Student: The target is a RidA family protein from Pseudomonadota.

Target sequence: MIDHIDPEPRYSDATVAHGFVFLGGQVPEDASADIQAQTRSVLAQIDALLERCGSDKAHILEATIYLADIATDYEGMNEVWDAWTAPGRAPARACIEAKLAHPGWKVEIKLTALQRS

Starting binder: PDYERAHELVARLERRLEGTGDAELVRIVRIARKNFEDAVAHAGTIVAEASAFQGRKQMRALLRTAKEVSPELGELVARYWAEVEELV

Co-folded model of the target and the binder:
């Protein structure tokens, strides 16, 4: 009934139920990289994980973007985000500031999607 | 010390992956190594858990691809992963 993607005792990377896909928060591979590289990393991981769940970026319902320093990184994150979104299919989005679990992480993105029909 | 075993295995793994000619596999293992080294350096903290989280995702992705290349490469990935898990 609920599919768990890459399950661990504390969390799964994604869950899928009734055509809905819920991703865990995706974080950058390289904590030392700049905001553009970190955002590209997060979005590439999202693309791969959505595909594994039978979804894609054109089927995202909502996304929350967490920035460690929104004043500094909002523009650089959006540069990458705007180039990545599916034309005419941008998700409902919130972007807020939050202290992230690793001091080098500048961005984390959590989202929900529909599976392709 | 246990970290020397892990260092030996990852060095061997990097050489084997370079031999495949797949730049993405080399990129993945180098980032995983960096994340696990960061986790060891911050052992016992939330930063260590955060770095190890990414390291594990990278090892999962690497293992899936390495098994397709050869059983021996998949085994080397698994051995390195097991050794670093003992350190973090």
């Amino acid at each position: 009934m609920i599919d768990h993607i890459d399950p661990e005792p504390r969390y799964s990377d994604a869950t899928v139920a009734h055509g809905f896909v819920f991703l865990g928060g995706q974080v950058p591979e390289d904590a030392s990289a700049d905001i553009q590289a970190q955002t590209r990393s997060v979005l590439a991981q999202i693309d791969a994980l959505l595909e594994r769940c039978g979804s894609d970026k054109a089927h995202i319902l909502e996304a929350t973007i967490y920035l460690a320093d929104i004043a500094t990184d909002y523009e650089g994150m959006n540069e990458v985000w705007d180039a990545w979104t599916a034309p005419g299919r941008a998700p409902a989005r919130a972007c807020i500031e939050a202290k992230l679990a690793h001091p080098g992480w500048k961005v984390e993105i959590k989202l929900t999607a529909l599976q392709r029909s | 010390p246990d970290y020397e075993r892990a260092h030996e295995l990852v060095a061997r793994l990097e050489r084997r992956l370079e031999g495949t000619g797949d730049a993405e596999l080399v990129r993945i293992v180098r980032i995983a190594r960096k994340n696990f080294e960061d986790a060891v350096a911050h052992a016992g903290t939330i930063v260590a858990e955060a770095s190890a989280f990414q390291g594990r995702k990278q090892m999962r992705a690497l293992l899936r691809t390495a098994k397709e290349v050869s059983p021996e490469l998949g085994e080397l990935v698994a051995r390195y992963w097991a050794e670093v898990e003992e350190l973090v």

Tutor: All structures and binding effects here are computed, not measured, and may be mistaken.

Student: What does Q54R do in the binder?

Tutor: Q54, on helix 3, lies against the target's V27–E29 loop, hydrogen-bonding to its backbone and to target Q45. The mutation is predicted to be very harmful. No reliable binding arrangement emerges, perhaps because arginine is too long and charged for this spot.

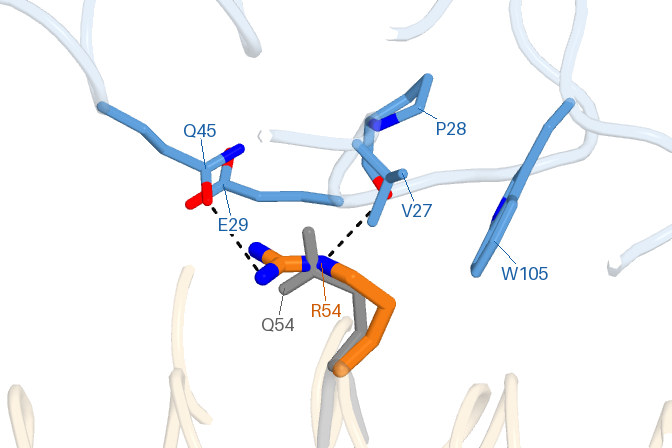
Q54R near target V27, P28, E29 and Q45, with the old side chain gray, the new one orange and target residues blue. Each close-up shows one of several predicted models, with close polar atoms joined by dashes; the text goes by what most predictions agree on, which may be fewer bonds.

Student: What about R27N, on helix 2?

Tutor: R27 forms a salt bridge with target E29. Replacing it is predicted to be harmful. Asparagine makes no lasting contact, probably because it lacks the reach and the charge.

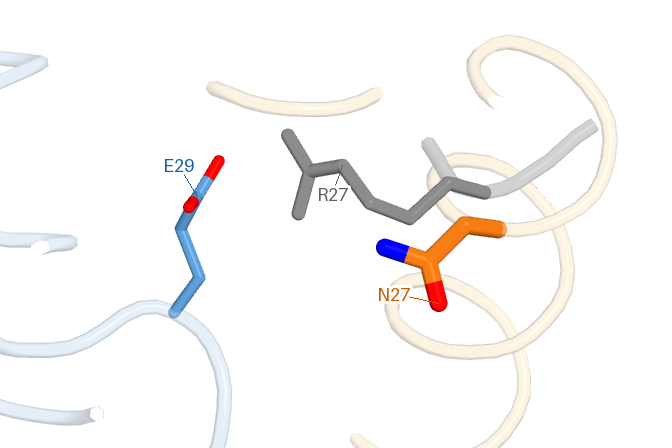
R27N beside target E29.

Student: And D38P with E49L?

Tutor: D38 hydrogen-bonds to target H102, and E49 pairs with target R10. This combination is expected to be very harmful, with no convincing complex. Both polar groups disappear, and proline may also distort helix 2.

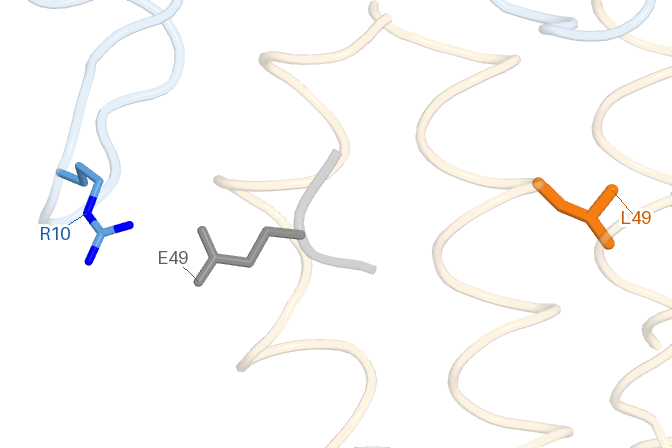
E49L near target R10, overlaid on the parent's pose.

Student: Suppose a design combines N35T, Q54R and R64E.

Tutor: N35 hydrogen-bonds to the backbone of target E29, Q54 holds the same loop, and R64 sits near the target's similarly charged R52. The predicted effect is very harmful, leaving the binder's placement uncertain. Q54R alone does comparable damage, so the others cannot be judged.

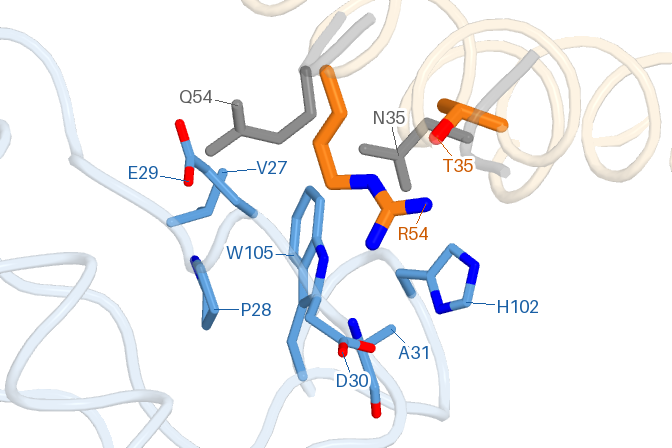
Q54R and N35T along target residues V27 to A31.

Student: How do I46N, R60Q and R64E fare?

Tutor: I46 grazes target A101, R60 rests on target D6 and pairs with E8, and R64 neighbors target R52. Together the mutations are predicted to be harmful. N46 gains a hydrogen bond to the A101 backbone, but Q60 only brushes D6, and E64 finds no partner. Binder Q54 and K57 also lose their bonds to target Q45. The losses plausibly outweigh the gain.

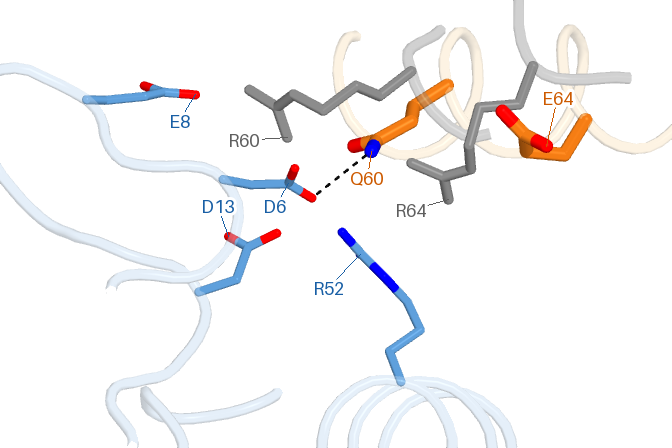
R60Q and R64E near target D6, E8 and R52.

Student: What happens with A50V?

Tutor: A50, on helix 3, nestles against target A101, H102 and W105. Valine is predicted to be helpful, and this design becomes the parent sequence. V50 touches A101 and W105, perhaps filling the nonpolar space better. Binder R56 and R60 gain salt bridges to target E8 and D6, respectively, although binder F53 leaves target V27 and Q54 loses its backbone bonds.

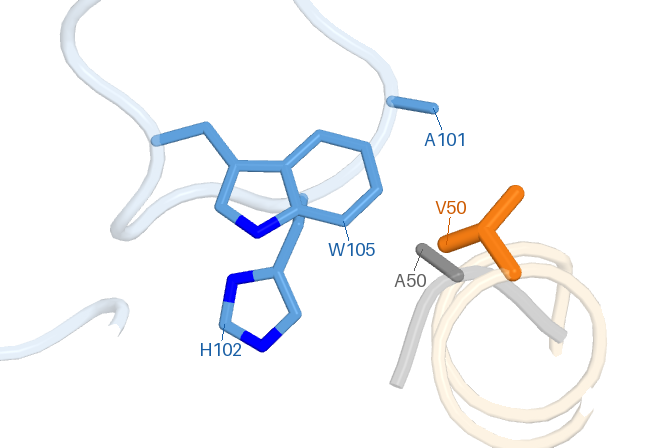
A50V against target A101, H102 and W105.

Student: And K57Y plus R60I?

Tutor: K57 pairs with target D13 and hydrogen-bonds to Q26 and Q45, while R60 bridges target D6 and E8. The pair is predicted to be very harmful. No dependable complex forms, probably because neither replacement complements this acidic patch.

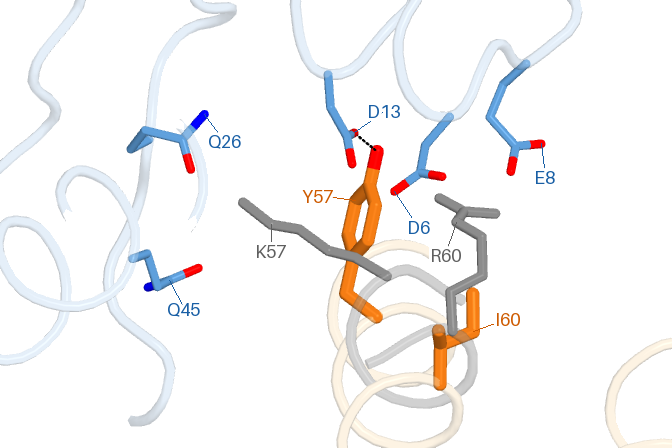
K57Y and R60I among target D6, E8, D13, Q26 and Q45.

Student: What about Q54I with R64K?

Tutor: In the parent sequence, Q54 leans on target V27, and R64 pairs with target D6 while touching R52. The prediction is that this is very harmful. I54 still meets V27, but K64 has no stable contact, and target E29 trades its salt bridge with binder R27 for contact with binder Q58. Branched isoleucine may fit poorly, or losing R64 may matter.

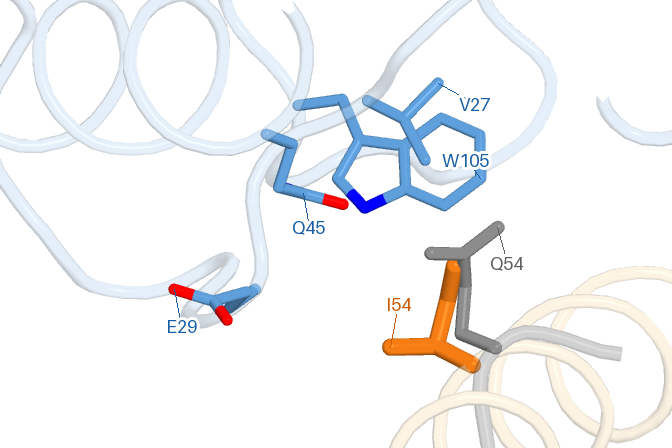
Q54I near target V27, E29, Q45 and W105.

Student: And Q54M alone?

Tutor: Again the glutamine rests on target V27. Methionine is predicted to be harmless, with about no change, so the parent sequence stays. M54 contacts target V27 and E29, suggesting that a flexible, uncharged chain can stand in for glutamine.

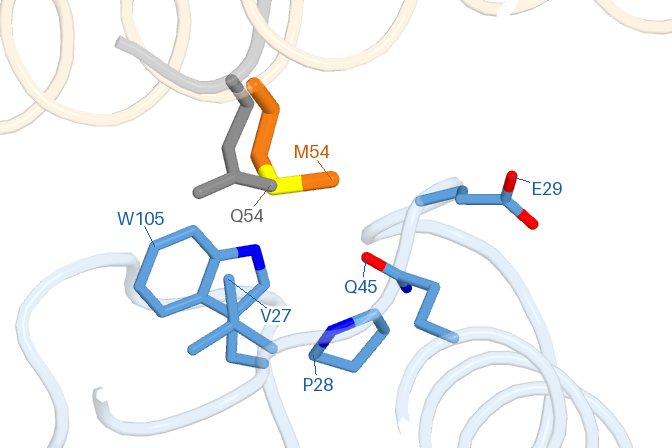
Q54M beside target V27, P28 and E29.

Student: What do F53G and Q58A do?

Tutor: F53 lies against target E8 and Y11, and Q58 skims target E29. These mutations are predicted to be helpful, and both enter the parent sequence. G53 hardly reaches Y11 and A58 has no regular partner, while binder V50 adds contact with target H102. Less bulk may let helix 3 settle better, but the contacts do not really explain the gain.

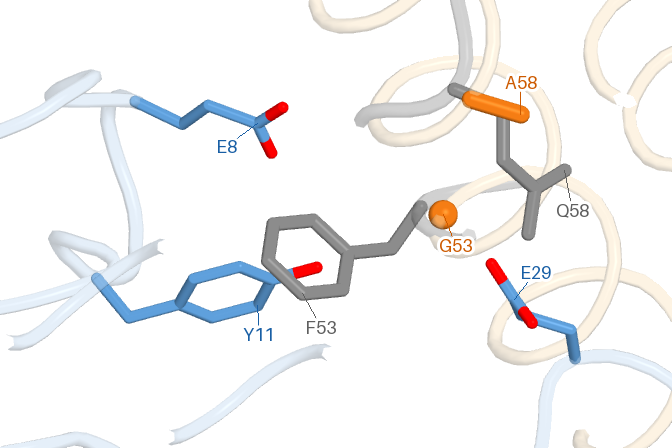
F53G and Q58A near target E8, Y11 and E29.

Student: How about N35L with P71R?

Tutor: N35 bonds to the backbone of target E29, whereas P71, on helix 4, makes no consistent contact. The computed effect is very harmful, with no trustworthy placement. Leucine cannot make that hydrogen bond, a plausible cause, though P71R may contribute.

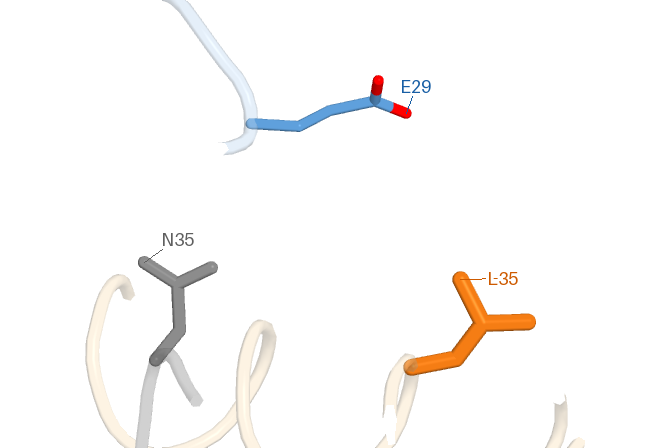
N35L near target E29, overlaid on the parent's pose.

Student: And I31T?

Tutor: I31, on helix 2, presses against target E29. Threonine is predicted to be harmful. It still touches E29, and binder Q54 even regains its bonds to the target's backbone, so the contacts offer no clear reason. The position may prefer a nonpolar side chain.

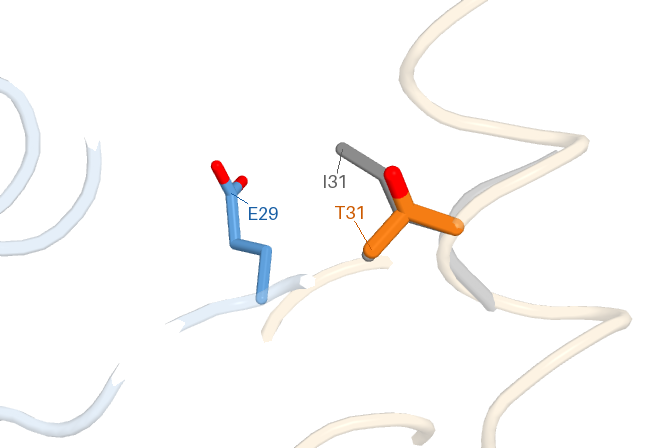
I31T beside target E29.

Student: What if I31V, V50A and Q54M come together?

Tutor: I31 touches target E29, V50 meets target A101, H102 and W105, and Q54 meets target V27 and W105. Predicted to be helpful, this set becomes the parent sequence. V31 keeps E29, A50 keeps A101 and W105, and M54 spans V27 and E29. Binder R56 gains a hydrogen bond to target Y11, while binder K34 loses its salt bridge to target D30. The loop may fit better, but no single mutation can take the credit.

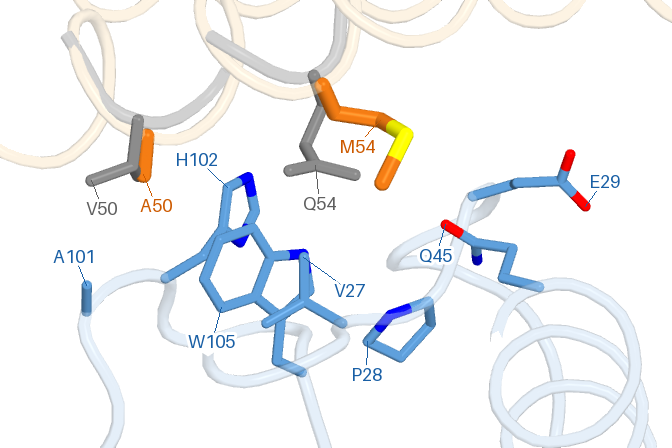
Q54M and V50A near target V27, E29, A101 and W105.

Student: What about V47I and E49I?

Tutor: V47 sits on target H102 and P103, and E49 pairs with target R10. Changing both is predicted to be very harmful, and no credible complex results. Losing the salt bridge is a likely cost, and I47 might crowd the target's loop.

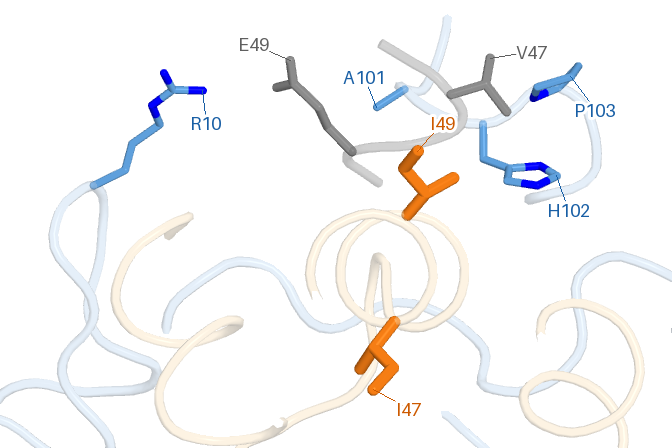
V47I and E49I near target R10, H102 and P103, overlaid on the parent's pose.

Student: And D38N with A50I?

Tutor: D38 bonds to target H102, and A50 contacts target A101 and W105. The expected effect is very harmful. I50 retains both neighbors, but H102 loses its hydrogen bonds with binder positions 38 and 51. Isoleucine may overfill a space that accepts valine, or H102 may need the charged partner.

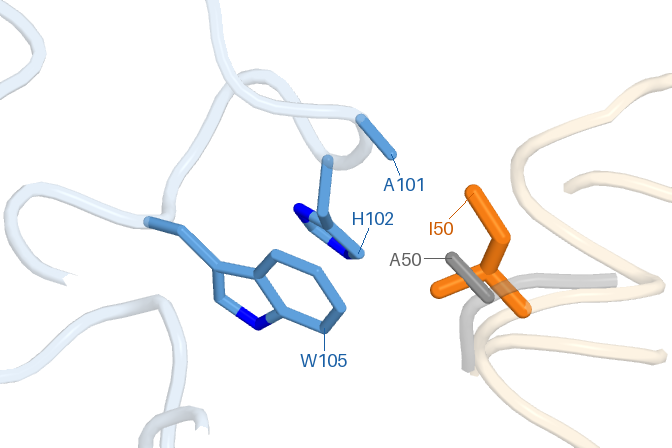
A50I against target A101, H102 and W105.

Student: How do V31N and N35H fare?

Tutor: V31 leans on target E29, and N35 bonds to its backbone. This pair is predicted to be very harmful. Both new residues hydrogen-bond to that backbone, yet binder S51 loses its bond to target H102. Polarity at 31 or bulk at 35 may shift the binder.

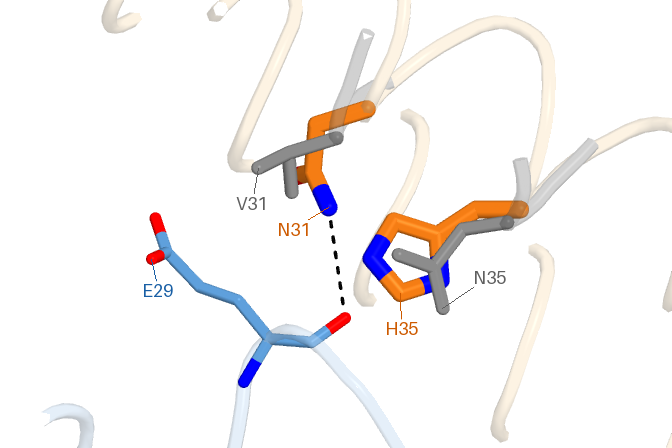
V31N and N35H beside target E29.

Student: What does V31W do?

Tutor: V31 rests against target E29. Tryptophan there is predicted to be very harmful. The binder finds no well-defined position, presumably because the rings are too large.

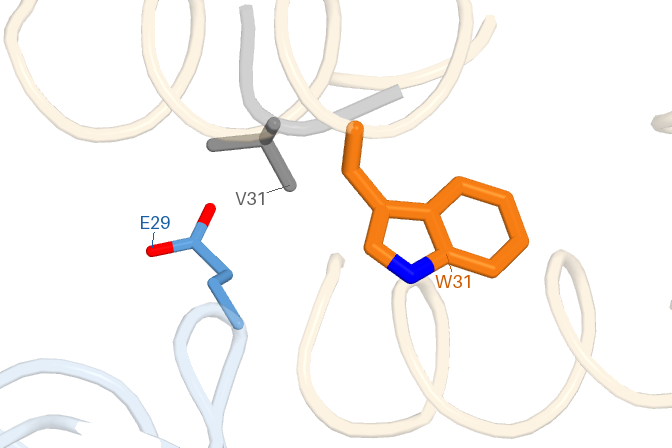
V31W near target E29, overlaid on the parent's pose.

Student: Which design is best overall?

Tutor: The one carrying I31V, F53G, Q54M and Q58A, with position 50 back at alanine. It is predicted to be far better than the start, with a confidently modelled interface.

Its sequence: PDYERAHELVARLERRLEGTGDAELVRIVRVARKNFEDAVAHAGTIVAEASAGMGRKAMRALLRTAKEVSPELGELVARYWAEVEELV

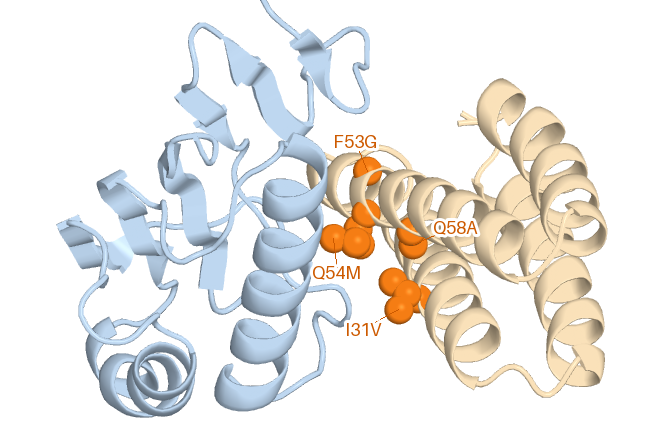
The whole final complex, with the target pale blue, the binder pale orange and side chains that differ from the start as orange spheres.

Student: So what does this target want from a binder?

Tutor: The predictions favor complementary charges: binder R56, K57, R60 and R64 facing the target's acidic D6, E8 and D13, binder E49 facing R10, and binder R27 facing E29. They also favor hydrogen bonds from binder N35 to the target's E29 backbone, and from binder D38 and S51 to target H102.

For packing, they favor modest nonpolar side chains on the binder: valine or isoleucine at 31, valine at 47, and alanine or valine at 50. Position 54 suits flexible, neutral methionine or glutamine, and 53 and 58 can be small together. They disfavor arginine at 54, polar or very bulky residues at 31, and removing the charged anchors, though much of the evidence comes from combined mutations.